Fitting a minibinder to an acidic helical surface

The surface this binder covers is mostly helical and rich in aspartate and glutamate, with a few aromatic and neutral polar side chains among the acids. It belongs to a tetratricopeptide repeat protein from Clostridiaceae. None of these binders has been made or assayed, so every structure and binding effect is a prediction.

Target sequence: MSIKKSIDDLGKLFGKTVLENDKNIDAEKIGSTDLFKIILNKLFHEGNYDKAEDLIFEELEKNDSPEVYEIAMEFYNALLQKSDEELNESNFSREEIYQGLDDIKKFETN

Starting 71-residue minibinder: SRELQLEVTELLGQAKYAIRQLKKNNPSAAPLVARFNEVIAEYREAAERGEDLEEQRRLAEELVRDVQAAN

Computed backbone of the complex, before any changes:
């Protein structure tokens, strides 16, 4: 059940953001993981992949949950869809994507 | 072996973090960034072919030291 639901939600995080289009979100009801998603989406949209990656690892170390792991996987999968030119403009490389995927493997079983 | 593969992965993760800081603060660091990308590529090829990873560990250890020193 959660895997199918998560596929649609993860697909939206790095495409068009739902949270950018909803100014009525009640901040008191936003959990720490929701705030993480908002900041991550902003960094990703700005092309600041180095800081986005830093945020992901900070969250994985603090909140080693399947949800955060799947967000990390979607982040790298979204970067794999970028052209070499887009990655270079953001001062990022495909090698960094592959190393990041290797680095998060230790969080998969939690 | 698997222990050696995990060790190299962790070393390259440390280097990756330091490289991200170096890229932000020092545009003249391009040779170290290129070296980091080469070490990752060679590690991935060696690991995929099941080759002995002792050389990759040595290269990763040197990379971590050099990148940390450059920061």
């Amino acid at each position: 059940m959660s895997i199918k639901k998560s596929i649609d939600d993860l697909g939206k995080l790095f495409g068009k953001t739902v949270l950018e289009n909803d100014k009525n979100i009640d901040a008191e009801k936003i959990g720490s993981t929701d705030l993480f998603k908002i900041i991550l989406n902003k960094l990703f949209h700005e092309g600041n992949y180095d800081k986005a990656e830093d945020l992901i690892f900070e969250e994985l170390e603090k909140n080693d949950s399947p949800e955060v792991y799947e967000i990390a996987m979607e982040f790298y999968n979204a970067l794999l869809q970028k052209s070499d030119e887009e990655l270079n403009e953001s001062n990022f490389s495909r090698e960094e994507i592959y190393q990041g995927l290797d680095d998060i493997k230790k969080f998969e079983t939690n | 072996s698997r222990e050696l593969q995990l060790e190299v992965t962790e070393l390259l993760g440390q280097a990756k973090y330091a490289i991200r800081q170096l890229k932000k603060n020092n545009p003249s660091a391009a040779p170290l960034v290129a070296r980091f990308n080469e070490v990752i590529a060679e590690y991935r090829e060696a690991a995929e072919r099941g080759e002995d990873l002792e050389e990759q560990r040595r290269l990763a250890e040197e990379l971590v030291r050099d990148v940390q020193a450059a920061n």

The binder meets the target with two helices, the first carrying positions 9 through 24 and the second positions 36 through 44. All higher-numbered residues named here are the target's. Each mutant is built from the best design so far and compared with it.

What does F36Y/N37R do? Binder Phe36 rests against target Glu96, while Asn37 hydrogen bonds to Ser93 and touches Glu95. Predicted binding is much stronger, and both mutations are kept. The binder shifts, and Arg37 forms a salt bridge with Glu96 and a hydrogen bond to the backbone of Asn91, in a target loop. Tyr36 makes only glancing contact, while Tyr17 now reaches Glu61 and Arg20 meets Phe57. A positive charge among acids plausibly helps, though the two mutations cannot be judged separately.

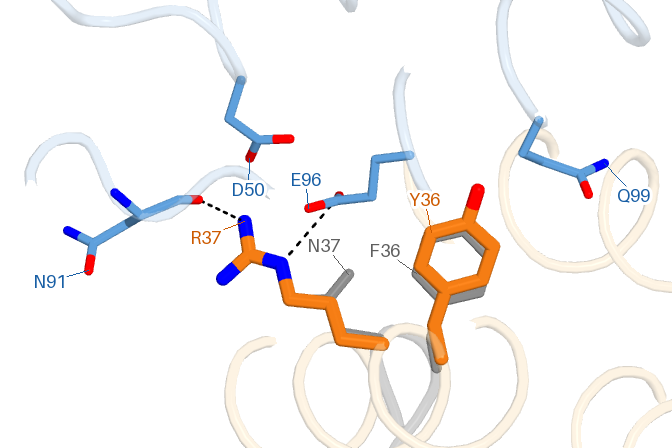
F36Y/N37R with the old binder laid onto the new pose: old side chains gray, new ones orange, and target Asp50, Asn91, Glu96 and Gln99 blue. Only one of the repeated predictions is pictured each time, with dashes for its possible hydrogen bonds; the text follows the consensus of the predictions, so the two can differ.

How does G13H/R20Y/Y43S fare? Binder Gly13 and Tyr43 graze target Gln99, Gly13 also brushes Asp103, and Arg20 lies against Asp54 and Phe57. This is a far poorer predicted binder, with no reliable placement on the target. Lost charge at 20 or crowding at 13 could be responsible.

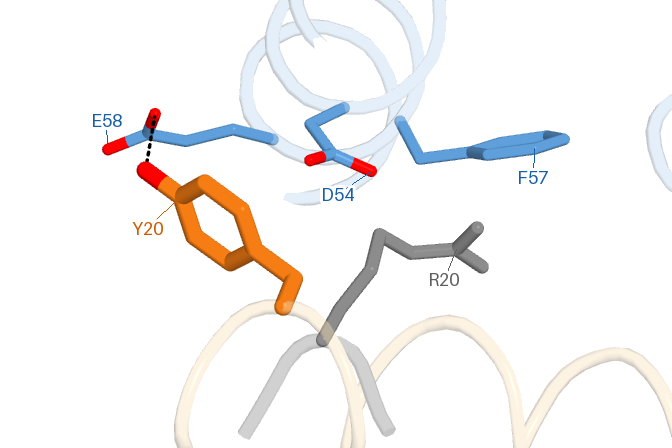
R20Y beside target Asp54, Phe57 and Glu58.

What about L12A/R37I? Binder Leu12 only skims target Gln99, while Arg37 holds Glu96 and the Asn91 backbone. The pair is predicted to destabilize the complex greatly, leaving its geometry uncertain. Isoleucine can supply neither of arginine's polar interactions, a likely cost, although shortening Leu12 may matter too.

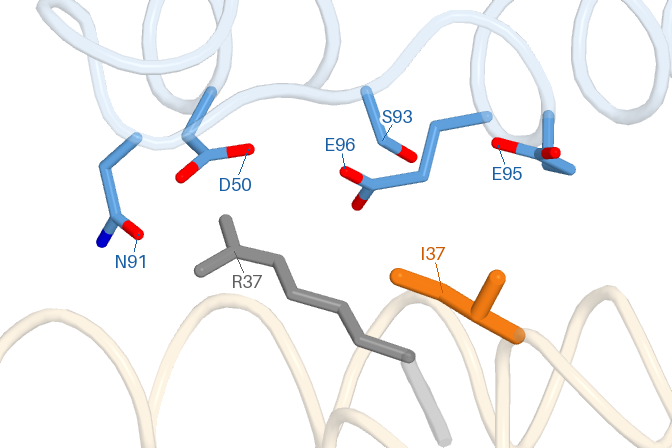
R37I near target Asn91, Ser93, Glu95 and Glu96.

Where does R20Y/R44K lead? Binder Arg20 contacts target Asp54 and Phe57. Arg44 lies along Glu95 and Tyr98, hydrogen bonds to Gln99 and pairs with Asp102. Predicted binding is far weaker, and no dependable arrangement emerges. Lysine keeps the charge at 44 but lacks arginine's broad hydrogen-bonding tip; the tyrosine at 20 could equally be to blame.

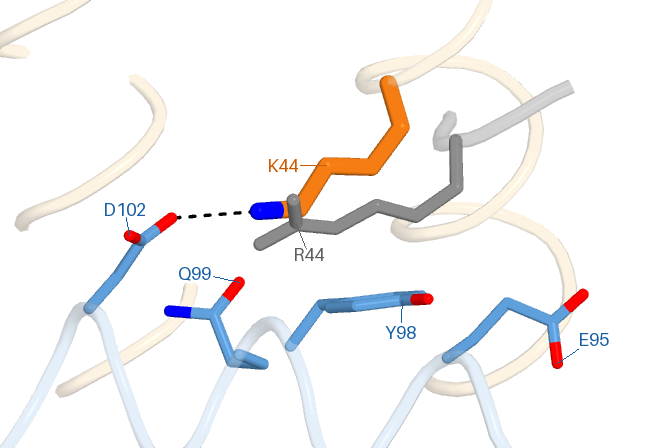
R44K with target Glu95, Tyr98, Gln99 and Asp102.

How does the target receive L12Y/R20I/R44M? These replace the binder's leucine near Gln99, its arginine against Asp54 and Phe57, and its arginine paired with Asp102. The modelled interface deteriorates sharply, and the new contacts cannot be trusted. Removing two positive charges probably reduces attraction to the acidic surface.

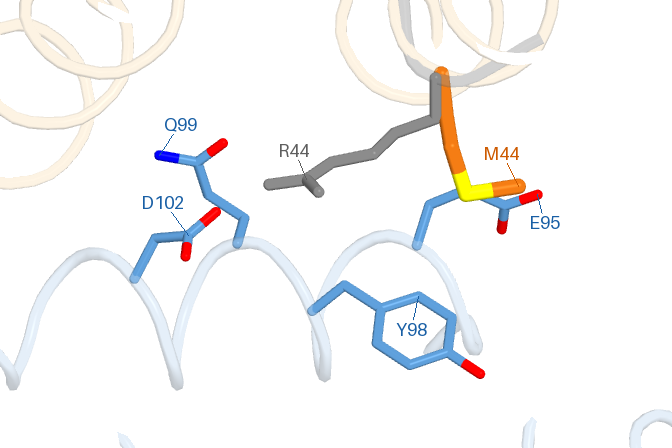
R44M, overlaid on the earlier pose, with target Glu95, Tyr98, Gln99 and Asp102.

What happens with K16F/Y17F? On the binder's first helix, Lys16 forms salt bridges with target Asp50 and Glu53, and Tyr17 touches Glu61. The mutant is a much poorer predicted binder whose position is unresolved. A nonpolar ring at 16 may sit badly among carboxylates, and Tyr17 loses its hydroxyl at the same time.

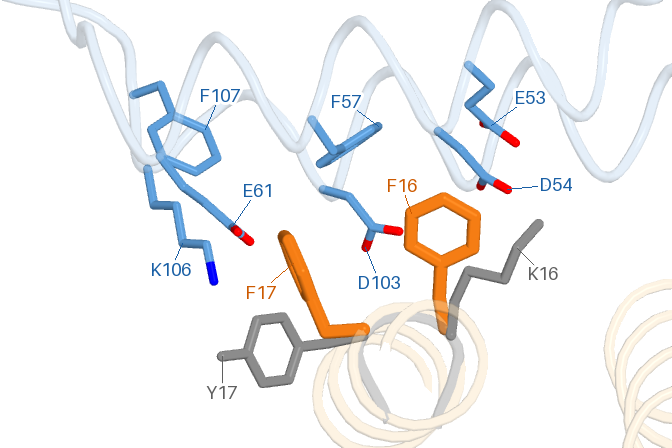
K16F/Y17F, overlaid on the earlier pose, with target Glu53, Asp54, Phe57 and Glu61.

What is the effect of Y17F/R37Y/R44M? Binder Tyr17 meets target Glu61, Arg37 engages Asn91 and Glu96, and Arg44 spans the helix from Glu95 to Asp102. Predicted binding is much weaker, without a credible bound structure. Both arginines give up their salt bridges, which seems more consequential than the missing hydroxyl.

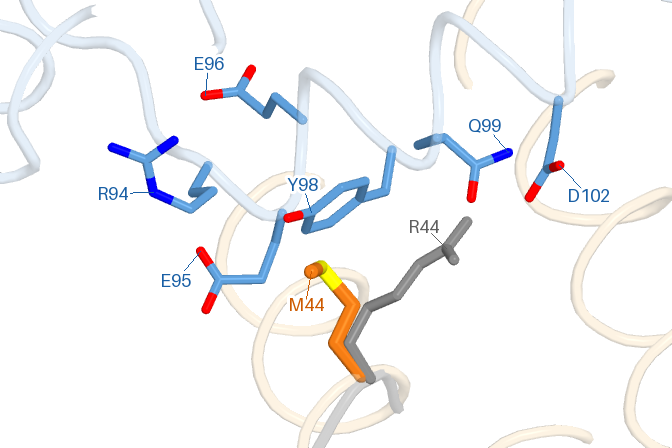
R44M, overlaid on the earlier pose, near target Glu95, Glu96, Tyr98 and Asp102.

How does R37K/R44V compare? Here the binder arginines paired with target Glu96 and Asp102 become lysine and valine, respectively. The modelled interface deteriorates greatly. Lys37 retains the links to Glu96 and the Asn91 backbone and adds a salt bridge to Asp50. Val44, however, finds no lasting partner, and binder Thr9 loses its hold on Gln99 and Asp102. The short, uncharged valine is therefore the likelier cause.

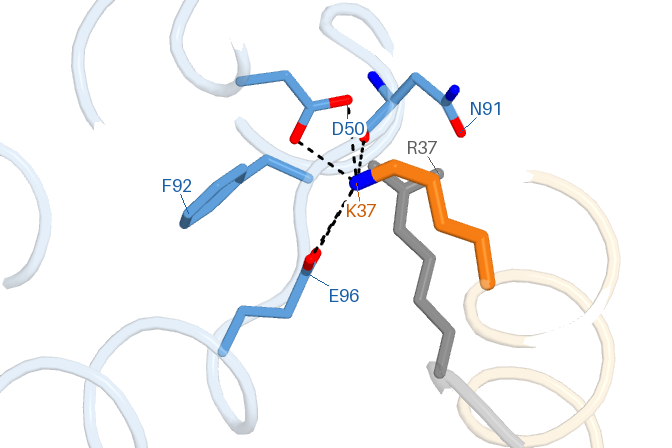
R37K among target Asp50, Asn91, Phe92 and Glu96.

What comes of L12Y/R20H? Binder Leu12 is at the fringe of target Gln99, and Arg20 leans on Asp54 and Phe57. The result is a far poorer predicted binder. Tyr12 remains peripheral, while His20 hydrogen bonds to Asp54 but no longer reaches Phe57. That bond may not make up for arginine's length and charge, though Tyr12 could also contribute.

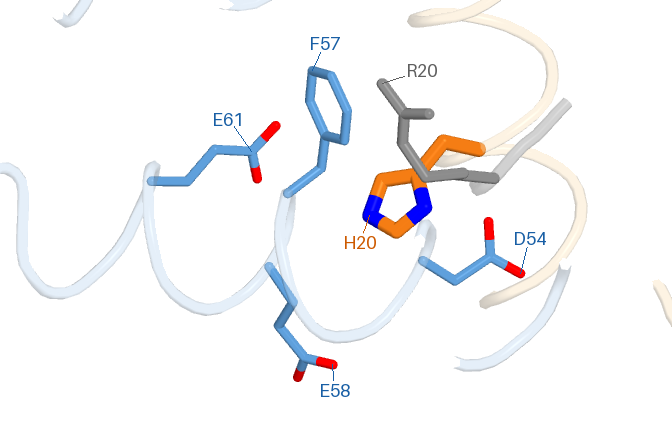
R20H facing target Asp54, Phe57, Glu58 and Glu61.

What does T9S/K16H/I40L change? Binder Thr9 makes a backbone hydrogen bond to target Gln99 and touches Asp102, Lys16 pairs with Asp50 and Glu53, and Ile40 sits against Glu95 and Gln99. The modelled interface improves, and all three mutations carry forward. In a shifted pose, His16 hydrogen bonds to Glu53 and Asp103 and nestles against Phe57 and Gln99. Leu40 adds contact with Glu96, while Ser9 has no consistent partner. Binder Arg20 and Lys23 gain salt bridges to Asp54 and Glu96, respectively, so the benefit may come from the overall fit.

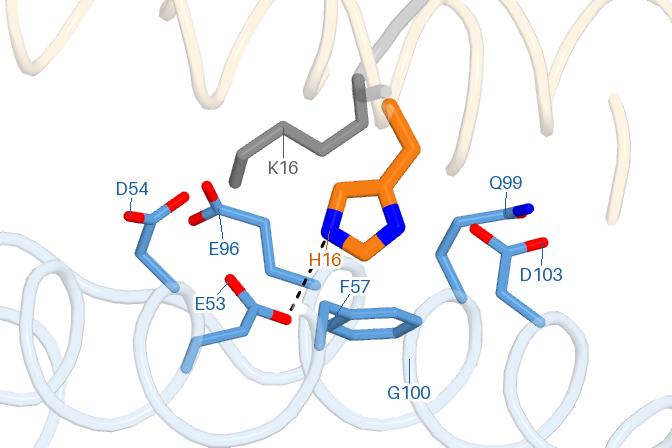
K16H with target Glu53, Phe57, Gln99 and Asp103.

How does this design respond to R20Y/R37H/L40N? Binder Arg20 now pairs with target Asp54 and touches Glu53 and Phe57, Arg37 engages Asn91, Ser93 and Glu96, and Leu40 covers Glu95, Glu96 and Gln99. The combination is predicted to destabilize the complex severely, and no clear binding mode remains. It probably sacrifices both charge pairing and nonpolar packing.

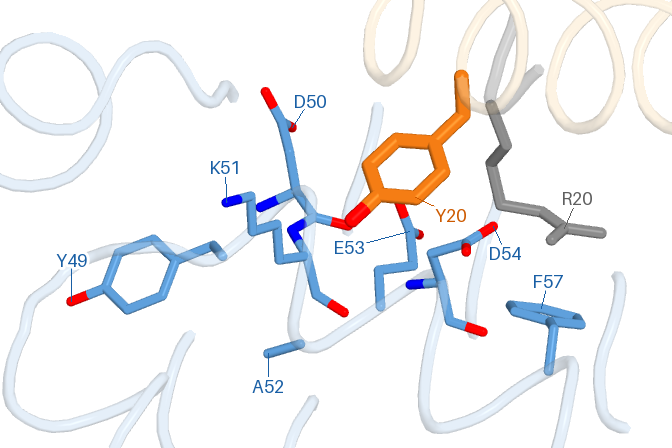
R20Y, overlaid on the earlier pose, near target Asp50, Glu53, Asp54 and Phe57.

And K24I/Y36R/R37E? Binder Lys24 forms a salt bridge with target Asp54, while Tyr36 touches Glu96 and Arg37 pairs with it. Predicted binding is far weaker, with the binder's placement in doubt. Glu37 would be expected to repel Glu96, and Ile24 cannot form a salt bridge. The new arginine at 36 apparently does not compensate.

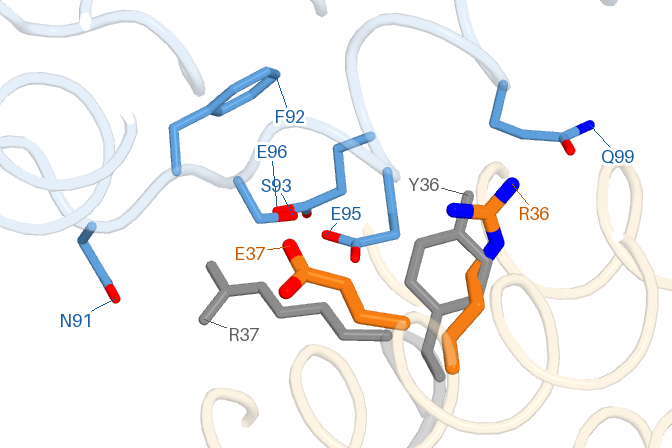
Y36R/R37E, overlaid on the earlier pose, with target Asn91, Ser93, Glu96 and Gln99.

What follows from G13R/H16L? Binder Gly13 lies just within reach of target Gln99 and Asp103, and His16 links Glu53 and Asp103. The modelled interface deteriorates badly, giving no trustworthy contacts. Leucine cannot reproduce histidine's hydrogen bonds, and arginine, despite its charge, may be too large for the space glycine occupies.

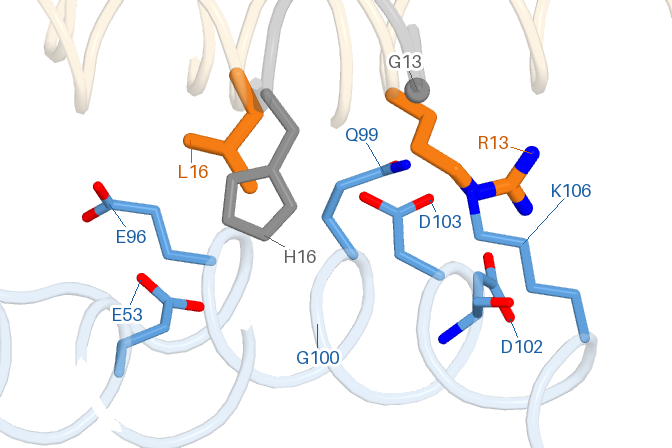
G13R/H16L, overlaid on the earlier pose, with target Glu53, Gln99 and Asp103.

Where does H16Y/R20H stand? Both original binder residues touch target Phe57, with His16 bonded to Glu53 and Asp103 and Arg20 paired with Asp54. This mutant is a much poorer predicted binder and cannot be placed with confidence. Tyrosine may be too bulky at 16, while histidine at 20 is shorter than arginine and usually neutral.

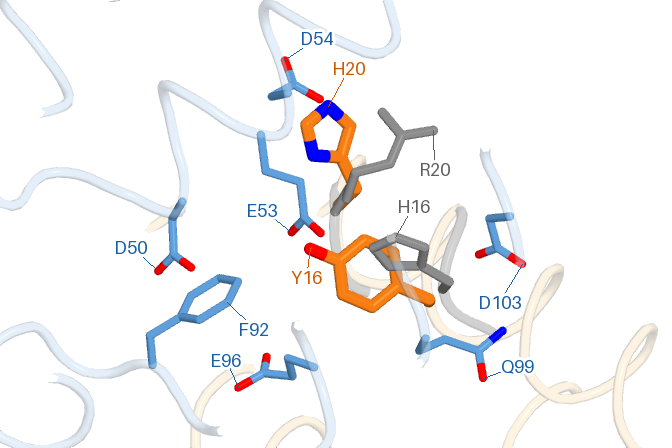
H16Y/R20H, overlaid on the earlier pose, with target Glu53, Asp54, Gln99 and Asp103.

What does H16N/R37K bring? Binder His16 hydrogen bonds to target Glu53 and Asp103, and Arg37 holds Glu96 and the Asn91 backbone. Together the mutations are predicted to stabilize the complex, and both are kept. The pose shifts, with Lys37 forming salt bridges to Asp50 and Glu96 while preserving the backbone bond. Binder Ser9 now hydrogen bonds to Gln99 and Tyr17 regains Glu61, although Arg20 loses its salt bridge to Asp54. Asn16 merely brushes Glu53, so its contacts do not explain the gain. Its smaller size may let the binder settle differently.

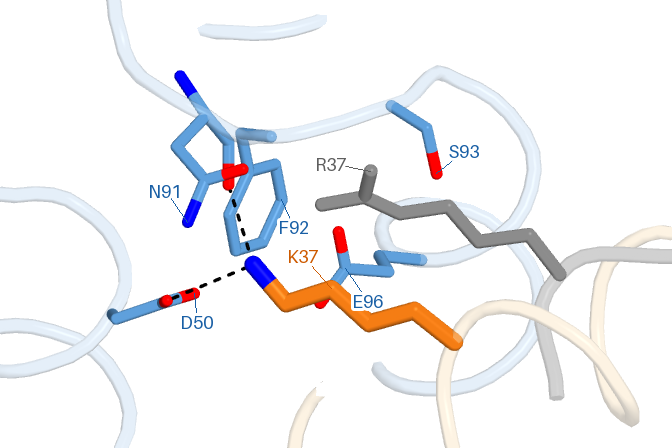
R37K with target Asp50, Asn91, Ser93 and Glu96.

How does S9L/L40H turn out? Binder Ser9 hydrogen bonds to target Gln99, and Leu40 lies across Glu95, Glu96 and Gln99. Predicted binding is much weaker, and the bound arrangement is uncertain. Leucine lacks serine's hydroxyl, and histidine may fit less well against the carbon stems of those target side chains.

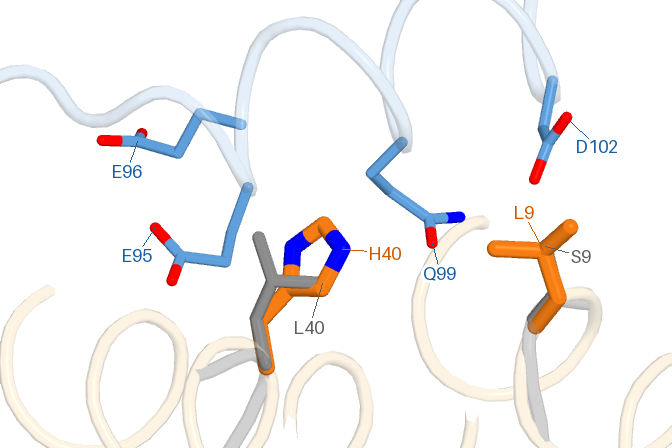
S9L/L40H, overlaid on the earlier pose, with target Glu95, Glu96, Gln99 and Asp102.

The best design overall is the H16N/R37K mutant, a far better predicted binder than the start, with a confidently modelled interface. Its accumulated mutations are T9S/K16N/F36Y/N37K/I40L.

Its sequence: SRELQLEVSELLGQANYAIRQLKKNNPSAAPLVARYKEVLAEYREAAERGEDLEEQRRLAEELVRDVQAAN

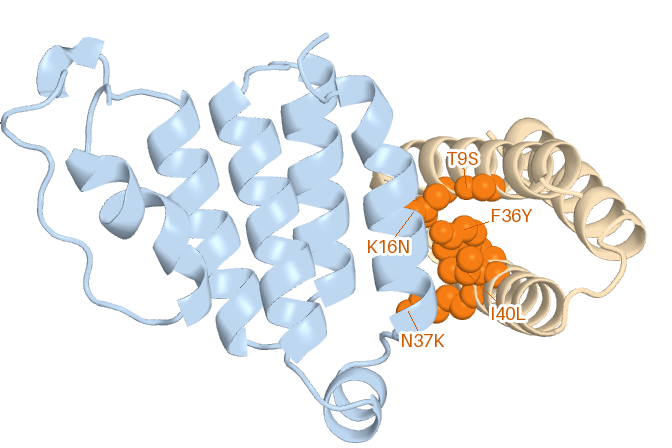
The whole final complex, target pale blue and binder pale orange, with side chains that differ from the start as orange spheres.

For this target, the predictions favor long, positively charged side chains at particular binder positions. Position 37 suits lysine or arginine, reaching target Glu96 and the Asn91 backbone. Arg20 lies against Asp54 and Phe57 and pairs with Glu61, Lys23 pairs with Asp54, and Arg44 rests on Glu95 and Tyr98. Every mutant replacing Arg20 or Arg44 is a much poorer predicted binder, though each carries other mutations too.

Around those charges, the favored binder has an aliphatic residue at 40 against target Glu95, Glu96 and Gln99, a small hydroxyl-bearing residue at 9 for Gln99, and tyrosine at 17 beside Glu61. Position 16 need not be charged, and modest polar side chains such as histidine or asparagine appear to suit it. With the caution that these mutations come in groups, the predictions argue against bulk at 13, leucine or large aromatics at 16, polar residues at 40, and neutral or acidic replacements for the positive charges at 20, 37 and 44.